Variants of a nanobody modelled against a SprT-like protein

The starting design was a 115-residue nanobody that sat against its target, a SprT-like domain-containing protein from Nostocales, mainly through its CDR2 and CDR3 loops. Nothing here was measured: every structure and every effect on binding was computed.

Target sequence: MEDWQVFCTQWQQRLKLQDWDVNVKIVSLREMGESLSGSVTYNIGKKIADIKLIKPEDYPCDSMRPQDMEETLVHELLHLHFAPLGIENDTPEQLAEEQAINALAKALIQFKRSTTPMENFPEG

Starting nanobody: QLQLVESGGGLVQAGGSMRLSCAASRNVYGYDVGWHRQAPGKQRELVAKIIRAYIDYADSVKGRFTISRDNTKNTVYLQMNSLKVEDTAVYYCAARGRRQMDKYWGQGTQVTVSS

Predicted starting complex, target first:
């Protein structure tokens, strides 16, 4: 079983979120409390955050996309950069935030997974 | 700042019904809103929750209790049917805003189910 707290710490470093104290839990759908693949709650003043990732058994089997827990983790962490904006539900700002975070998380995961130490440095 | 005020508690006979109301000082659509209860000598436990369209219940109340929300009145309800003596508790309304770590709590309302 992967250590998701370690993955979180590594991603905080990549995302420049080391000033946040972030806890990660793998949770059931019941504990998640909503049909989400992940969630984050935080306290901006204390810079503490709790991330929940849905456990694989509870991920919808009829989903159009396979579960990518690492991308979900990055998605939730990226919300911490937007947190000071105080974006409310059901606003154009919320839509913009989610669309931007979806795109950034996908790109960051792609870059991370396409990088191999030293072996992928082509010689000119 | 969000304020929550519970009402509707009281004494009811086992098998009876009661509806609790949680009046919020503003719209709580998108908030994680729940009913909790604390029986004498017991830990406070989640009874029912509603977030947007998602609803969940504690196993002990499934099929007997129904949570609902009226956004035009900023009110969340708990309809309690087929009440049992073991449902006797102080019932609390709680809400957590979008991505907020801390919850707002009401003052509680007593529900007493007599046999």
């Amino acid at each position: 079983m992967e250590d998701w707290q370690v993955f979180c710490t590594q991603w905080q470093q990549r995302l420049k979120l080391q000033d946040w104290d972030v806890n990660v839990k793998i949770v059931s759908l019941r504990e998640m409390g909503e049909s989400l693949s992940g969630s984050v709650t935080y306290n901006i003043g204390k810079k503490i955050a709790d991330i929940k990732l849905i456990k694989p058994e509870d991920y919808p089997c009829d989903s159009m996309r396979p579960q990518d827990m690492e991308e979900t983790l990055v998605h939730e962490l990226l919300h911490l950069h937007f947190a000071p904006l105080g974006i409310e539900n059901d606003t154009p700002e919320q839509l913009a935030e989610e669309q931007a975070i979806n795109a950034l998380a996908k790109a960051l995961i792609q870059f991370k997974r396409s990088t191999t130490p030293m072996e992928n440095f082509p010689e000119g | 700042q969000l304020q929550l005020v519970e009402s509707g508690g009281g004494l009811v006979q086992a098998g009876g019904s009661m509806r609790l109301s949680c009046a919020a000082s503003r719209n709580v659509y998108g908030y994680d809103v729940g009913w909790h209860r604390q029986a004498p000598g017991k830990q406070r436990e989640l009874v029912a929750k509603i977030i947007r369209a998602y609803i969940d219940y504690a196993d002990s109340v499934k099929g007997r209790f129904t949570i609902s929300r009226d956004n035009t009145k900023n009110t969340v309800y708990l309809q309690m049917n087929s009440l049992k003596v073991e449902d006797t508790a102080v019932y609390y309304c709680a809400a957590r805003g979008r991505r907020q770590m801390d919850k707002y709590w009401g003052q509680g309302t007593q529900v007493t189910v007599s046999s």

Numbering runs sequentially along each chain and follows no antibody scheme. In CDR3, Arg99 and Met101 lay along a target strand, both making backbone hydrogen bonds with its Tyr42, while Arg98 reached target Asn89 and Glu97. In CDR2, Arg52 paired with target Asp90, and Ile51 and Tyr54 rested against the loop bearing target Glu34. The binder's Asp56 and Asp59 formed salt bridges with target Arg30. Each candidate was compared with the template, meaning the best design up to that point.

The first candidate carried M101E in CDR3. The methionine lay against Thr41, Tyr42, Ile48, Ala49 and Asp50 on the target's strands. Incorporating M101E was predicted to reduce affinity. The variant could not be placed reliably, but a likely reason was that a carboxylate would be costly to bury beside Ile48 and would be repelled by Asp50.

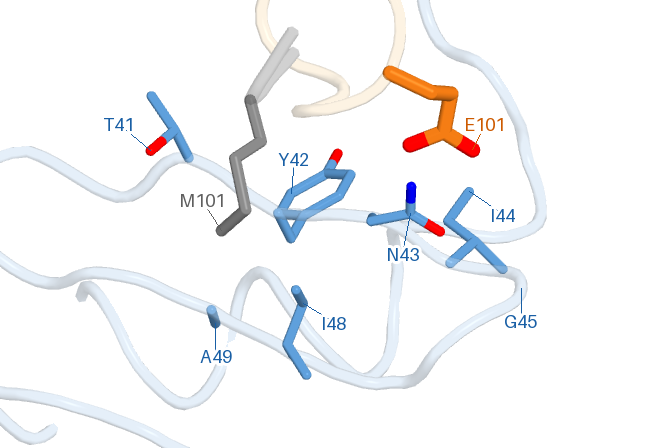
M101E laid onto the template's pose near target Tyr42, Ile48 and Ala49, with the old side chain gray, the new one orange and target residues blue. Only one of the repeated predictions is pictured each time, with dashes for its possible hydrogen bonds; only those that persist from model to model count as bonds in the text.

M101Y put an aromatic ring in place of the same strand-contacting methionine. Set against the template, this variant was predicted to bind more weakly. No dependable pose emerged. A broad, rigid ring may have fitted the surface less well than a flexible chain.

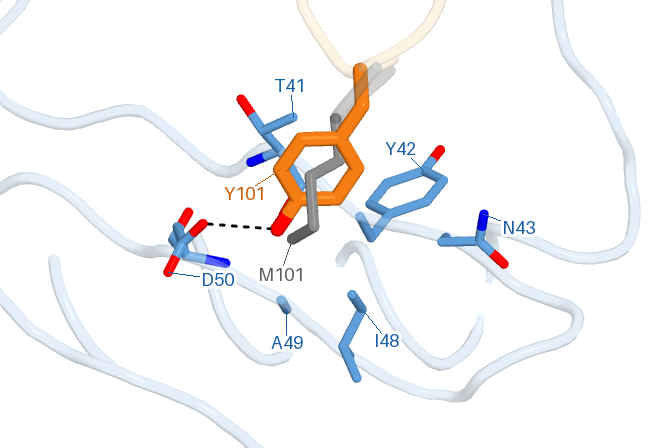
M101Y with target Thr41, Tyr42, Ile48 and Asp50.

D56V replaced the CDR2 aspartate that paired with Arg30 in a target helix. If this edit were made, the calculation suggested, binding would probably be compromised. The valine's contacts were uncertain, but it had no charge to offer the arginine, which plausibly explained the loss.

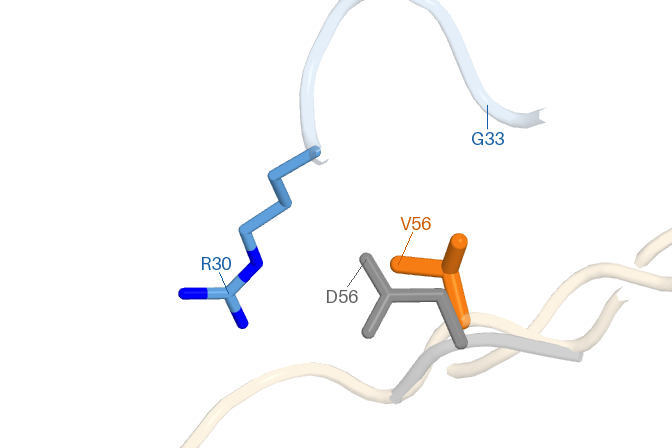
D56V laid onto the template's pose beside target Arg30 and Gly33.

M101V placed a short, branched side chain where methionine had stretched across target Tyr42 and Ile48. The model estimated that the edit diminished binding. Again there was no trustworthy pose. With glutamate, tyrosine and valine all falling short, the site seemed to prefer length, flexibility and nonpolar character together, and Met101 stayed.

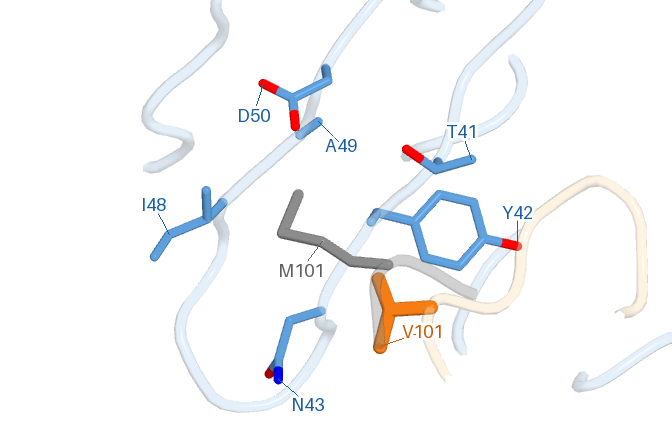
M101V with target Thr41, Tyr42, Ile48 and Ala49.

The next change was I51L, at a CDR2 residue that leaned on target Glu34. The predicted outcome for binding was essentially no change, and the template kept Ile51. The variant's placement was uncertain, so contacts could not explain the result, although the similar size and chemistry of the two isomers made it reasonable.

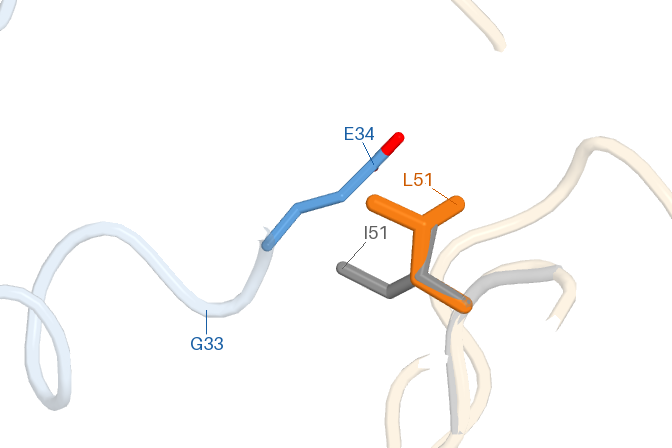
I51L laid onto the template's pose near target Gly33 and Glu34.

D102Q removed the charge from a CDR3 residue that only grazed target Asn43. The edit had no appreciable effect on computed binding and was not carried forward. The glutamine made no lasting contact with the target, suggesting that little depended on this side chain in that template.

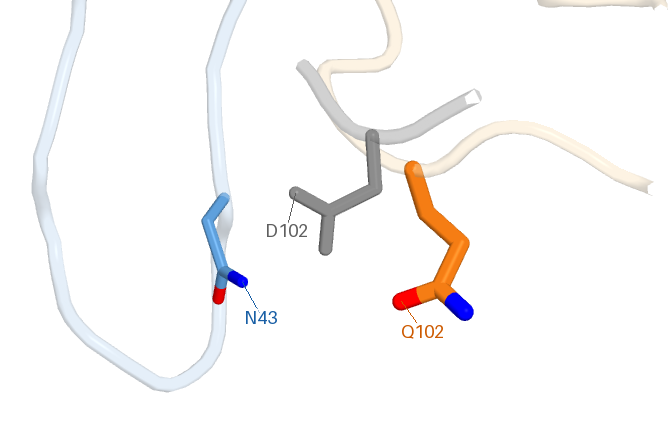
D102Q beside target Asn43.

R99Y altered a well-connected CDR3 residue. The arginine lay against target Val40, Tyr42 and His79, hydrogen-bonded to each, and formed salt bridges with Glu76 and Glu98. Incorporating R99Y was predicted to boost affinity, and this candidate became the template. Tyrosine still rested against Val40, Tyr42 and His79, kept the backbone bond with Tyr42, and hydrogen-bonded to Glu98. The salt bridges were gone, as were the hydrogen bonds to Val40 and His79. Burying a charge means stripping away tightly held water, so a neutral ring with a polar tip may have filled the site at lower cost.

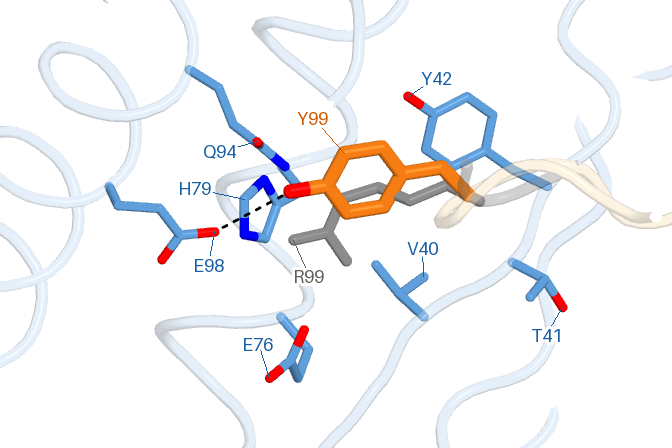
R99Y among target Val40, Tyr42, Glu76, His79 and Glu98.

G97A added a methyl group to a CDR3 glycine in faint contact with target Asn89. Variant and template were predicted to bind about equally, so Gly97 remained. The alanine found no consistent partner on the target, and the loop apparently accommodated it without benefit.

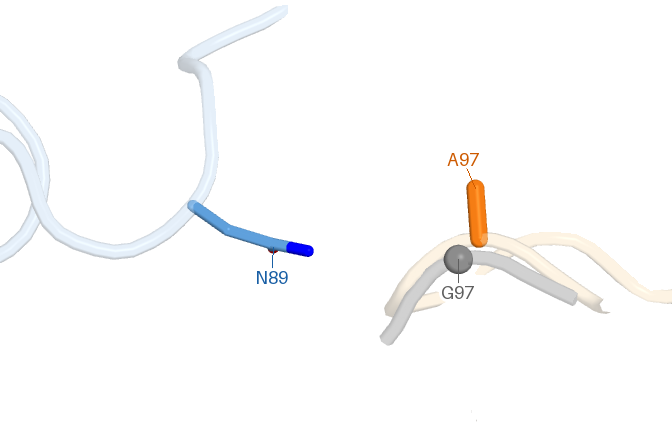
G97A beside target Asn89.

Y99I replaced the binder's new tyrosine, which touched target Val40, Tyr42 and His79 and bonded to Glu98. Were this edit made, binding would be expected to suffer severely. The variant had no reliable pose. Arginine and tyrosine both offer a long reach, a flat group and a polar end, and isoleucine probably fared badly because it has none of these.

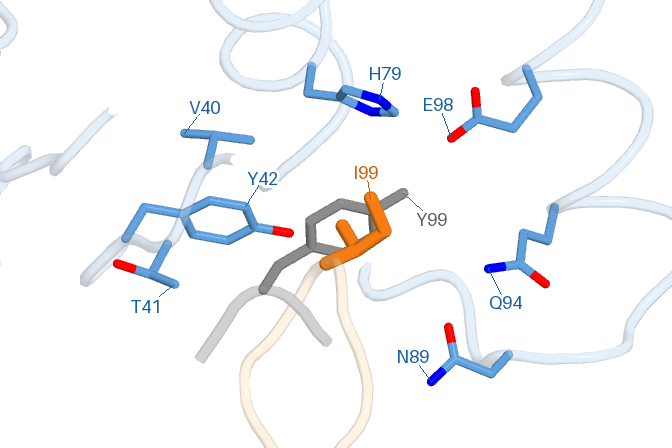
Y99I with target Val40, Tyr42, His79 and Glu98.

Y29N shortened a CDR1 residue that brushed target Asp90. The model estimated that binding diminished, and Tyr29 was retained. Asparagine brushed Asp90 just as lightly, so the contacts did not account for the difference. The ring may have helped to shape CDR1.

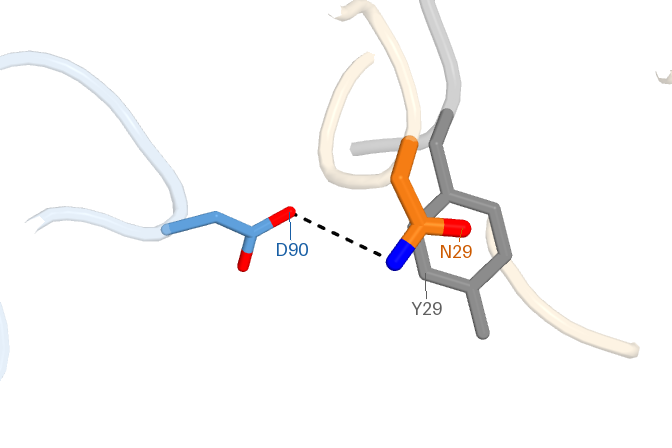
Y29N beside target Asp90.

Another change, D56S, put a small polar residue in place of the aspartate paired with target Arg30. The computed outcome was a steep decline in binding. The variant could not be positioned with confidence. Since nonpolar valine and polar serine had each lost ground against their templates, the negative charge was probably what mattered here.

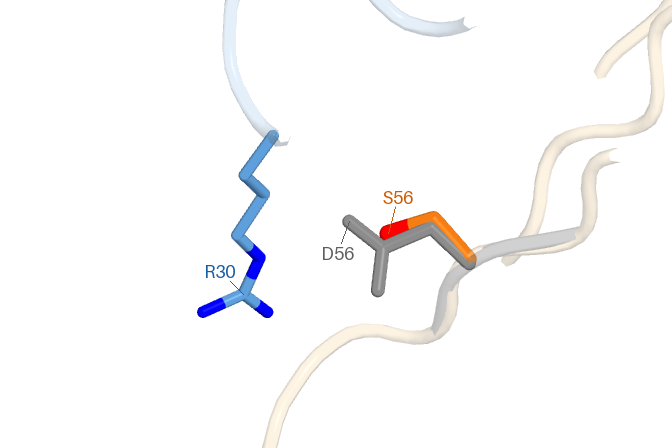
D56S laid onto the template's pose beside target Arg30.

D32Y replaced a CDR1 aspartate that had no regular contact with the target. The edit improved predicted binding and joined R99Y in the template. Tyr32 hydrogen-bonded to target Glu34. Elsewhere, the binder's Tyr99 gained a hydrogen bond to target Gln94, while its Arg98 lost a salt bridge with target Glu98. The gain plausibly came from exchanging a negative charge near an acidic loop for a donor long enough to reach it.

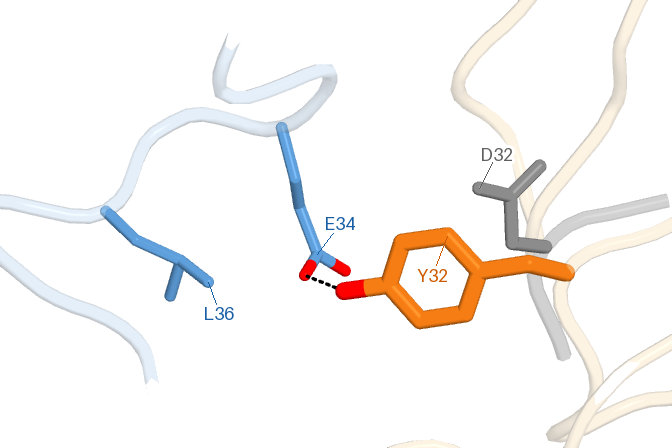
D32Y with target Glu34 and Leu36.

Q100L changed the CDR3 residue between Tyr99 and Met101, a glutamine that only skimmed target Thr41 and Tyr42. Incorporating it was predicted to reduce affinity sharply, and Gln100 stayed. Leucine settled against Tyr42, but the binder's Arg26 lost a salt bridge with target Glu88. The new contact may have shifted the nanobody's seating, although the contacts hardly explained so large a drop.

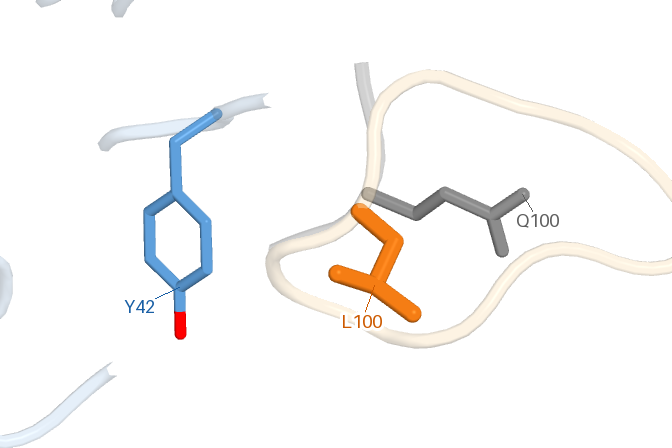
Q100L beside target Tyr42.

Y54Q removed a CDR2 ring that lay over target Gly33. Compared with the template, the variant was modelled as the weaker binder and was set aside. Glutamine hydrogen-bonded to the Gly33 backbone, and the binder's Tyr32 came to rest against target Glu34. However, target Arg30 lost both its hydrogen bond from the backbone of binder Tyr57 and its salt bridge with binder Asp59. Glycine leaves a flat stretch of backbone exposed, and a ring seated there may have held the neighbouring binder residues in place.

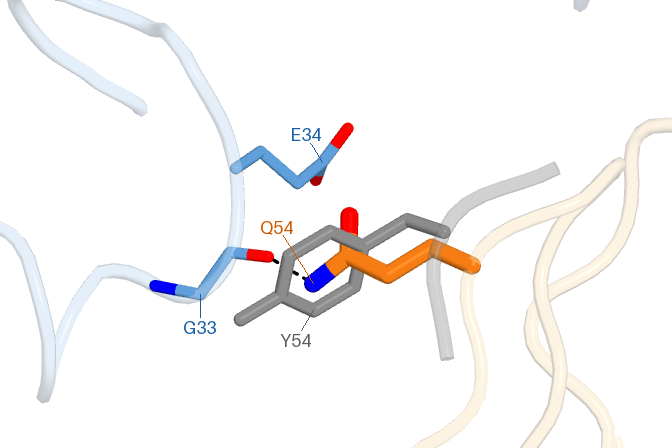
Y54Q with target Gly33 and Glu34.

Y31F took the hydroxyl from a CDR1 tyrosine that made no persistent contact with the target. If this edit were made, the model indicated, binding would probably improve, and the candidate became the template. Phe31 likewise stayed clear of the target, but the binder's Tyr32 now pressed against target Glu34, while its Tyr99 drew away from target Val40. The benefit was presumably indirect, perhaps through the shape of CDR1, and the contacts alone did not establish it.

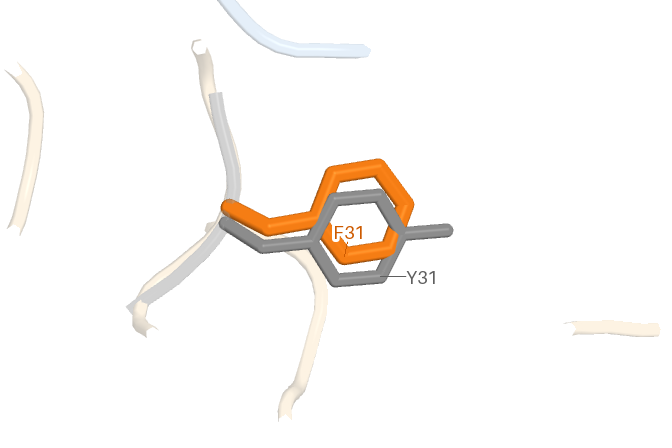
Y31F, with no target residue near enough to be drawn.

R52Y replaced the CDR2 arginine that hydrogen-bonded to target Asn89 and formed a salt bridge with Asp90. The model estimated that binding was greatly diminished, so Arg52 remained. Tyrosine kept a hydrogen bond to Asn89 and lay against Asp90, and the binder's Tyr99 regained contact with target Val40. The lost charge pair was the likely cause. The exchange that had helped on the strand and helix surface around binder position 99 did not seem to suit this acidic loop.

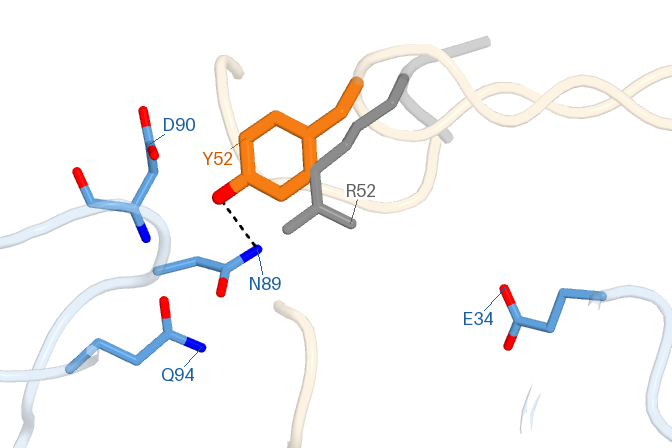
R52Y with target Glu34, Asn89, Asp90 and Gln94.

The best design overall combined Y31F, D32Y and R99Y. Its predicted binding ranked far above that of the starting design, and its interface was modelled with moderate confidence.

Final nanobody: QLQLVESGGGLVQAGGSMRLSCAASRNVYGFYVGWHRQAPGKQRELVAKIIRAYIDYADSVKGRFTISRDNTKNTVYLQMNSLKVEDTAVYYCAARGRYQMDKYWGQGTQVTVSS

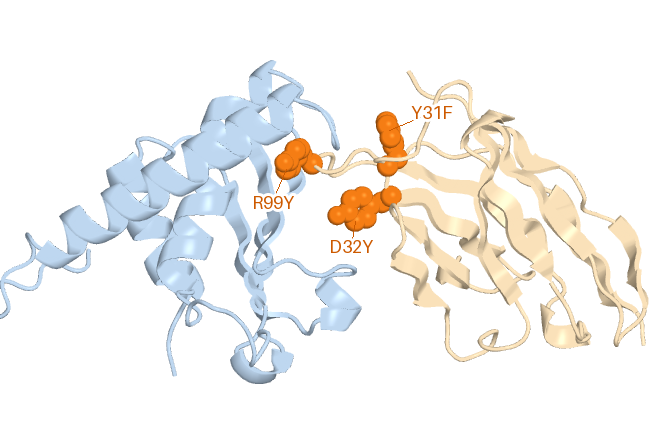
The whole final complex, with the target pale blue, the binder pale orange and the side chains changed by Y31F, D32Y and R99Y as orange spheres.

Taken together, the predictions favored a binder that laid CDR3 along the target's Tyr42 strand. There they preferred a long, flexible, nonpolar methionine at binder position 101, and at 99 a tyrosine able to meet target His79 and hydrogen-bond to Gln94 and Glu98. They also favored complementary charges in CDR2, with Arg52 facing target Asp90 and Asp56 facing target Arg30. At the target's Gly33 and Glu34 loop, tyrosines at binder positions 54 and 32 did best, and CDR1 also benefited from Tyr29 and Phe31, for less certain reasons.

The edits tried at binder positions 51, 97 and 102 made little computed difference. The predictions argued against neutralizing 52 or 56, placing short branched side chains at 99 or 101, putting an acid or a ring at 101, trading the rings at 29 or 54 for amides, and replacing the polar Gln100 with leucine.